The target is the reductase component of 3-hydroxy-9,10-secoandrosta-1,3,5(10)-triene-9,17-dione monooxygenase from Chloroflexota. The binder is a 124-residue nanobody.

Target sequence: MDNALKKTVLRLFTYGLYAATTKQGDDVGVMTVNWLTQCSFDPPLLALAVEADSHSRQVIEASGTFALNLYESGQRELAGSLGRTFRKHPEKITEVAWQPGPATGSPLLENALGWVECKVTSSLPTGDHILFVAEVVEAGLNREGVPLTLKETGFKYAG

Starting nanobody: QVQLVETGGGLVQPGGSLRLSCAASGFTFSRALMGWARQVPGKGLEWVSYINVEGDTEYQSSVKGRFTISRDNAKSTVYLQMNSLKPEDTAVYYCARGRPSAFEPRDLGNYDYWGQGTQVTVSS

The predicted pose of the binder on its target:
């Protein structure tokens, strides 16, 4: 397989951009993610791949819950900031206004376009990520707007 | 234990060249994002270049066309070839390791391990 072609083709896929948030007691995780798809209507399921070597992965496994917060167009700098490593930036959740979700307690970002709360139903290792399959249990909109895409940011989290 | 050791710094005249090397140990080198940053006297730390696991490279605009980053996975070493050096390139140069996938590899907040640095001085 030609690695340059593989990288080119994998980067042709369209990706959204989201802040995954999760909370177990006082332990809070936040990270930017883009490897998300809906995978069922009934029940309403999402599949989210989370980097296996991340703080948020550990908190999601402990709590069994997370929220996905949709970035709005123009929020490239916020998405980059929340995508930093937790080891160097454990305080990054304090950089944003949030409130606990009514269904899971997961942080819901006030700056996000909208959000869903999710309960994990299963997971599996997928190489350097963990794939979480989760049921949508609550949803909300903060405002009307255009969702942020990976393409708009110029980030290259694919290939 | 992760270690990054930079070598190859020194004094060079304007227009000269240097090649920096960063020997890495304590992690799977071929699966790491690697980068170079520099601390210019009187300024903060600034990103210079990165090379990811697929071999993609980017450069700060002030060094693009003059500097080349490369990696040798068999030797667990990342290099920075610096040509056409200018006095403003005078800095301590640091090698850094980031996670294999980062949304913004130019943001130094994505690098979790750093070397001790090597001094590059460009002076007549």
């Amino acid at each position: 397989m030609d690695n340059a072609l593989k990288k080119t083709v994998l980067r042709l896929f369209t990706y959204g951009l989201y802040a995954a948030t999760t909370k177990q007691g006082d332990d809070v995780g936040v990270m930017t993610v883009n490897w998300l798809t809906q995978c069922s209507f009934d029940p309403p399921l999402l599949a989210l791949a989370v980097e296996a070597d991340s703080h948020s992965r550990q908190v999601i496994e402990a709590s069994g819950t997370f929220a996905l917060n949709l970035y709005e167009s123009g929020q490239r700098e916020l998405a980059g900031s929340l995508g930093r490593t937790f080891r160097k930036h454990p305080e990054k959740i304090t950089e944003v206004a949030w409130q606990p979700g009514p269904a899971t307690g997961s942080p819901l970002l006030e700056n996000a376009l909208g959000w869903v709360e999710c309960k994990v139903t299963s997971s599996l290792p997928t190489g350097d990520h963990i794939l979480f399959v989760a049921e949508v249990v609550e949803a909300g909109l903060n405002r009307e707007g255009v969702p942020l895409t990976l393409k708009e940011t110029g980030f290259k989290y694919a290939g | 234990q992760v270690q990054l050791v930079e070598t190859g710094g020194g004094l060079v005249q304007p227009g000269g060249s240097l090649r920096l090397s960063c020997a890495a140990s304590g992690f799977t080198f071929s699966r790491a994002l690697m980068g170079w940053a520099r601390q210019v006297p009187g300024k903060g730390l600034e990103w210079v270049s990165y090379i990811n696991v697929e071999g993609d490279t980017e450069y700060q605009s002030s060094v693009k066309g003059r500097f080349t980053i490369s990696r040798d996975n068999a030797k667990s070493t990342v290099y920075l070839q610096m040509n056409s050096l200018k006095p403003e390139d005078t800095a301590v140069y640091y090698c850094a390791r980031g996670r294999p996938s980062a949304f913004e590899p130019r943001d130094l907040g994505n690098y979790d391990y750093w070397g001790q640095g090597t001094q590059v001085t460009v002076s007549s």

The site spans target helices (including K7, R11, R76 and L150), strands (T32, V33 and E51) and loops (including R84, T85, R87 and F155 to G159). Numbering is sequential along each chain and follows no antibody scheme. All mutations are in the binder, and each mutant is built on and compared with the incumbent, the best design so far. Structures and outcomes alike are computed, not measured.

## Mutant 1: E54G, E104P

In CDR2, E54 rests against target K7. In CDR3, E104 forms a salt bridge with target R76 and touches target F155. The mutant ranks far lower and cannot be placed reliably. Losing the bridge, or altering the backbone with glycine and proline, may be responsible.

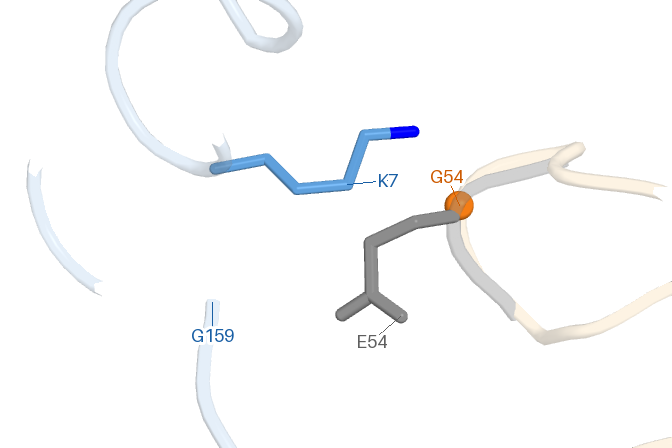
E54G overlaid on the incumbent's pose, with the old side chain gray, the new residue orange, and target K7 and G159 blue. These views use one predicted model apiece and draw its polar contacts as dashes; only those that persist from model to model count as bonds in the text.

## Mutant 2: E104A, D107G

These CDR3 acids pair with target R76 and R84, respectively. Predicted affinity decreases sharply, and the binding mode is uncertain. At least one of the charge pairs probably helps hold the loop in place.

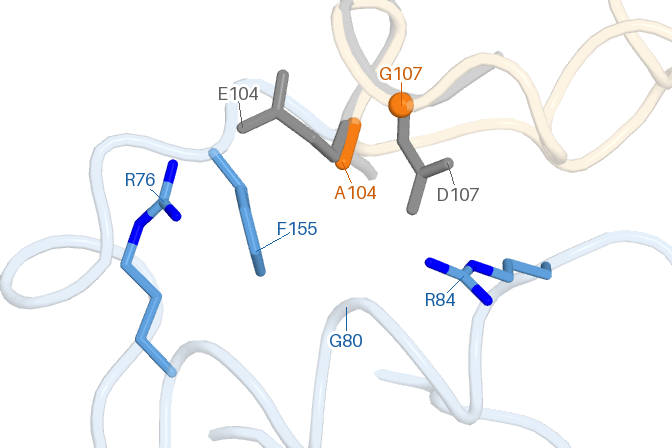
E104A and D107G overlaid on the incumbent's pose, near target R76, R84 and F155.

## Mutant 3: F103L, G109D

In CDR3, F103 occupies a pocket formed by target L17, T32, V33, N34, L150, F155 and Y157, while the G109 backbone hydrogen-bonds to target T85. This pair comes out behind in the prediction, with no dependable placement. Leucine may underfill the pocket, or aspartate may disturb the backbone contact.

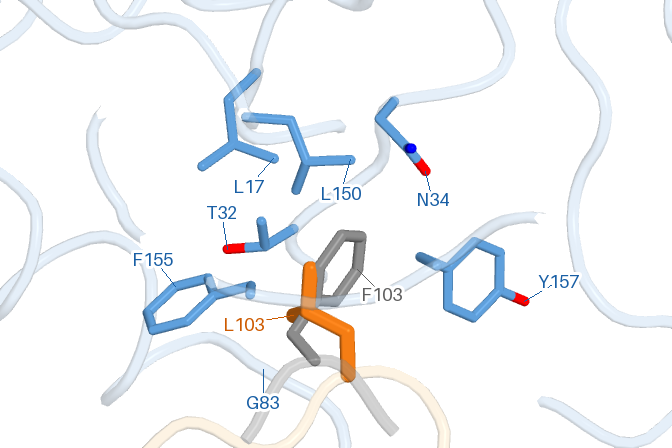
F103L among target L17, T32, L150, F155 and Y157.

## Mutant 4: G109W, Y113S

G109 bonds to target T85, and Y113, at the end of CDR3, leans on target R87. The mutant underperforms in silico, and its contacts are unresolved. Tryptophan could crowd a close backbone approach, although removing the tyrosine ring may also contribute.

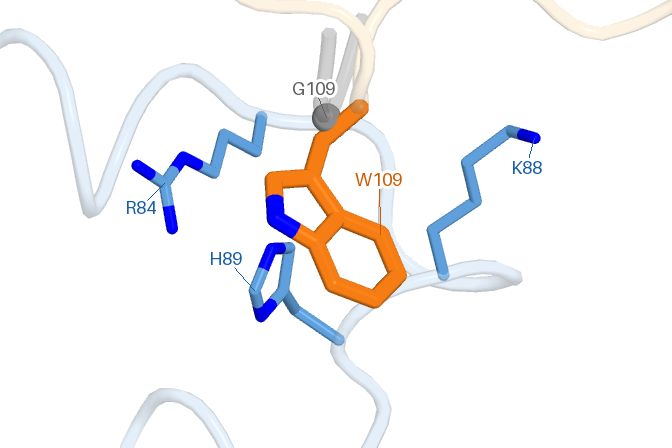
G109W beside target R84, K88 and H89.

## Mutant 5: D56Y, F103S

D56 in CDR2 forms salt bridges with target K7 and R11, and F103 fills the pocket. Together the mutations are predicted to destabilize the complex severely. No reliable arrangement emerges, plausibly because both a complementary charge and a large nonpolar group are gone.

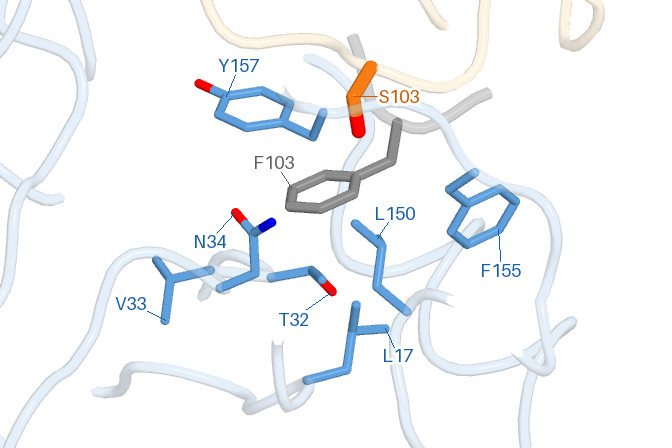
F103S overlaid on the incumbent's pose, among target L17, V33, F155 and Y157.

## Mutant 6: E54M, Y113D

E54 lies against target K7, and Y113 against target R87. Predicted affinity increases, and this mutant becomes the incumbent.

M54 makes a backbone hydrogen bond to target K7 and touches target G159, while D113 forms a salt bridge with target R87. Elsewhere, binder R31 reaches target D128, and binder R97 pairs with target D53 but also nears the like-charged target R87. The D113 bridge is a plausible source of the gain, though neither mutation is tested alone.

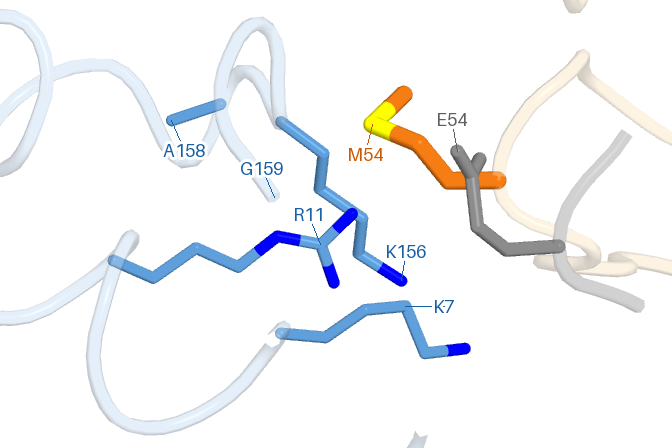
E54M near target K7, R11 and G159.

## Mutant 7: M54I, F103I

M54 contacts target K7 and G159, and F103 sits in the pocket. The double isoleucine mutant falls far behind in the prediction and has no trustworthy pose. A branched side chain may be a poor substitute for the flat ring, for flexible methionine, or for both.

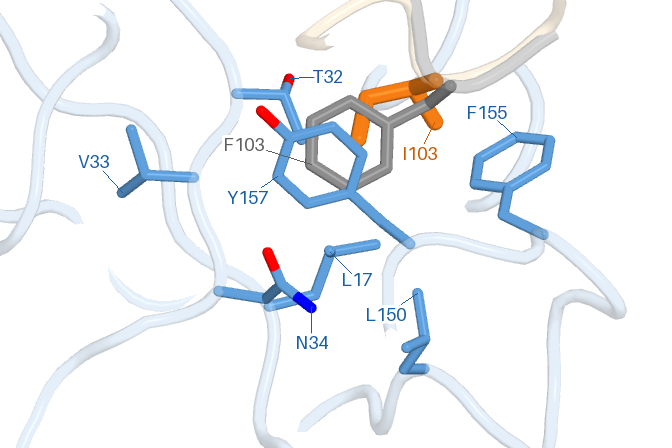
F103I among target L17, V33, L150, F155 and Y157.

## Mutant 8: P100I, N110S

Within CDR3, P100 touches target E51 and N110 touches target R84. The mutant ranks higher, so both mutations carry forward.

I100 lies against target E51 and D128 and adds a backbone hydrogen bond to that glutamate. S110 only grazes target T85, and binder R99 gains a salt bridge with target D53. Replacing proline frees a backbone NH, which may contribute to the improvement.

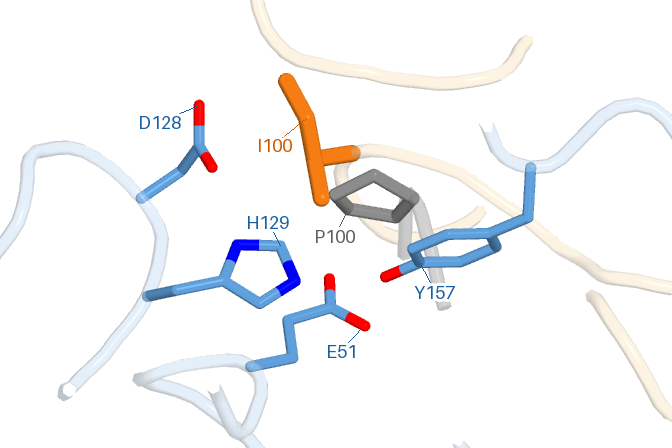
P100I beside target E51, D128 and Y157.

## Mutant 9: R99G, F103L

R99 in CDR3 bridges to target E51 and D53 and touches target S54, while F103 fills the pocket. Predicted affinity decreases steeply.

G99 hardly reaches target E51. L103 keeps target T32, F155 and Y157 but loses the rest of the pocket, and binder M54 picks up target A158. The missing salt bridges and looser packing both offer likely explanations.

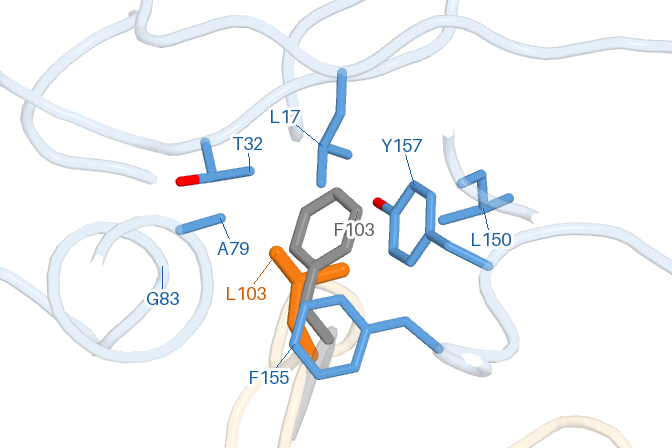
F103L with target L17, T32, F155 and Y157.

## Mutant 10: D56I, D113N

D56 pairs with target K7 and R11, and D113 with target R87. This mutant underperforms badly in silico, leaving its orientation in doubt. Neither replacement is charged, which suggests that one or both basic patches need an acidic partner.

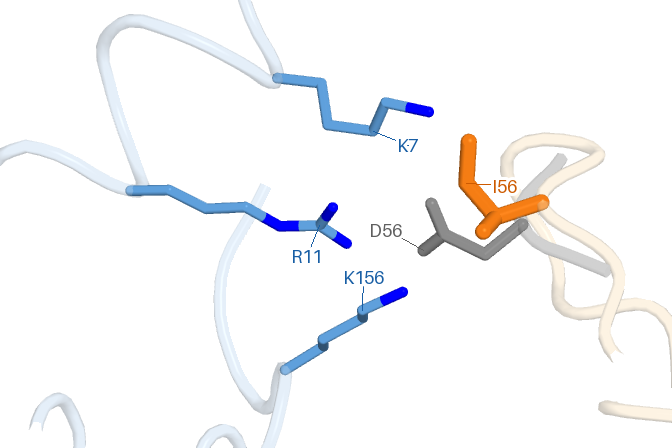
D56I overlaid on the incumbent's pose, near target K7, R11 and K156.

## Mutant 11: R31K, S110N

R31 in CDR1 brushes target G127 and D128, and S110, here returned to asparagine, brushes target T85. The pair is predicted to stabilize the complex and gives the new incumbent.

K31 has no persistent target contact, N110 skims target G83, R84 and T85, and binder R99 settles against target T85. These modest shifts do not clearly explain the gain.

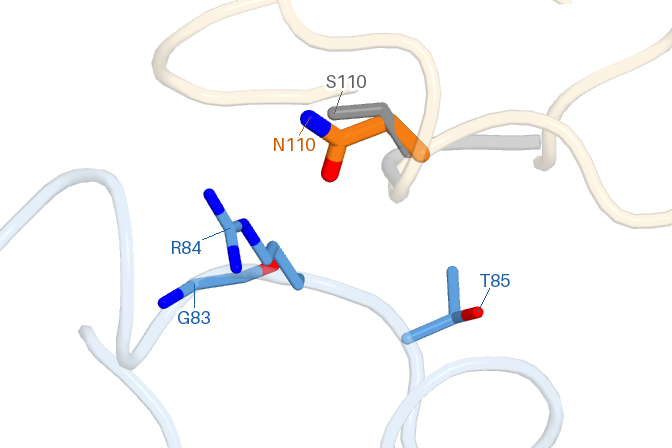
S110N beside target G83, R84 and T85.

## Mutant 12: A102T, G109D

In CDR3, A102 lightly touches target Y157, and G109 bonds backbone to backbone with target T85. The result ranks far below the incumbent.

T102 remains marginal, whereas D109 trades target T85 for a backbone hydrogen bond and packing with target H89. Binder D107 loses its packing against target R84, although binder S101 gains a hydrogen bond to target E51. A side chain at 109 may displace this stretch of the loop, but a role for T102 cannot be excluded.

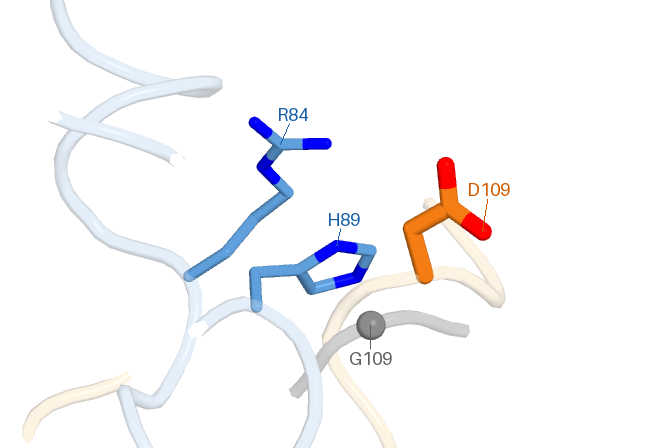
G109D near target R84 and H89.

## Mutant 13: Y111F, D113P

Y111 in CDR3 has only faint contact with target K88, and D113 pairs with target R87. In the prediction, the mutant comes out behind.

F111 stays peripheral, and P113 makes no lasting contact. Binder D112 now bridges to target R87 and touches target K88, but gives up its hydrogen bond to target T85. This exchange seems to compensate only partly for losing D113.

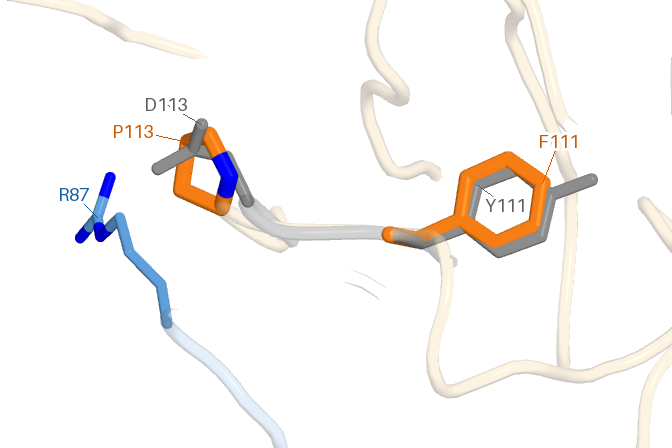
Y111F and D113P with target R87.

## Mutant 14: D107G, Y111I

D107 forms a salt bridge with target R84, while Y111 grazes target K88. A large decrease in predicted affinity follows, with no well-defined pose. Mutant 2 shares D107G and fares similarly, which points to the lost bridge without isolating it.

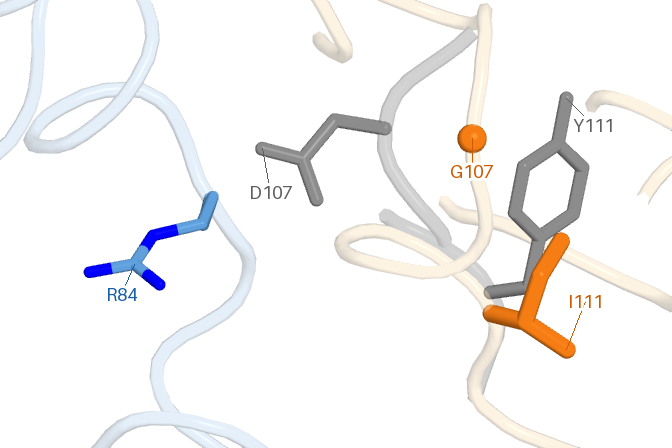
D107G and Y111I with target R84.

## Mutant 15: F103D, N110G

F103 occupies the pocket, and N110 skims target G83 to T85. The mutations are predicted to destabilize the complex greatly, and the new contacts cannot be assigned. Burying a carboxylate among largely nonpolar residues is probably costly, and glycine may also loosen the loop.

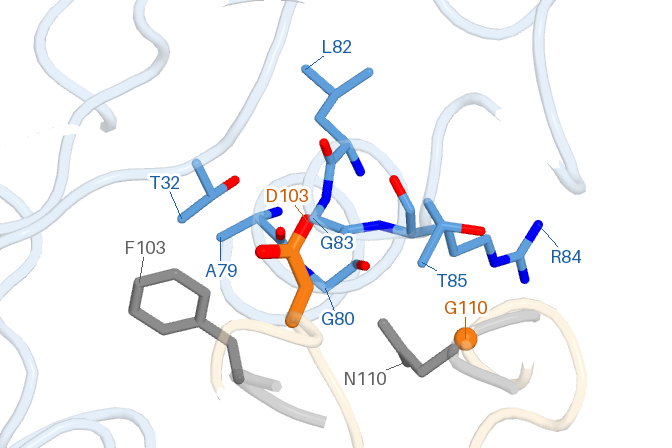
F103D and N110G overlaid on the incumbent's pose, near target T32, G83, R84 and T85.

## Final design and interface preferences

Mutant 11 is the best design overall and ranks far higher than the start, with a confidently predicted interface. It carries R31K, E54M, P100I and Y113D, and position 110 is back to asparagine.

Final sequence: QVQLVETGGGLVQPGGSLRLSCAASGFTFSKALMGWARQVPGKGLEWVSYINVMGDTEYQSSVKGRFTISRDNAKSTVYLQMNSLKPEDTAVYYCARGRISAFEPRDLGNYDDWGQGTQVTVSS

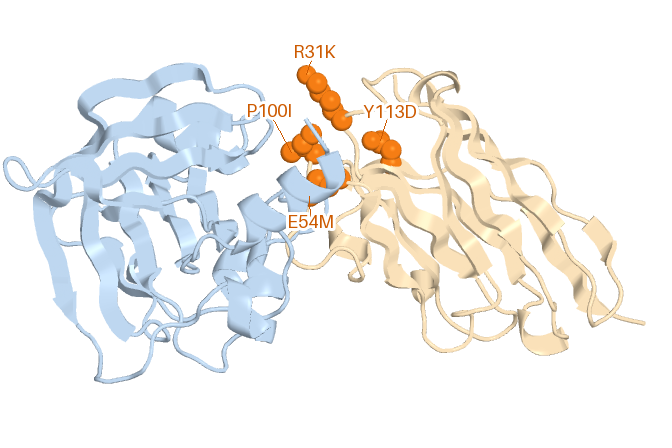
The final complex, with the target pale blue, the binder pale orange and side chains that differ from the start as orange spheres.

Because mutations come in pairs, the role of each position is inferred. The predictions favor a CDR3-led interface with phenylalanine at 103, in the pocket lined by target L17, L150, F155 and Y157. Around it, they favor complementary charges: binder D56 with target K7 and R11, binder E104 with target R76, binder D107 with target R84, binder D113 with target R87, and binder R99 with target E51. They also favor glycine at 109, whose backbone meets target T85, while methionine at 54 and isoleucine at 100 accompany gains and combine packing with backbone hydrogen bonds.

The predictions argue against smaller, aliphatic or polar replacements at 103, bulky or charged side chains at 109, and uncharged substitutes for the residues that form salt bridges.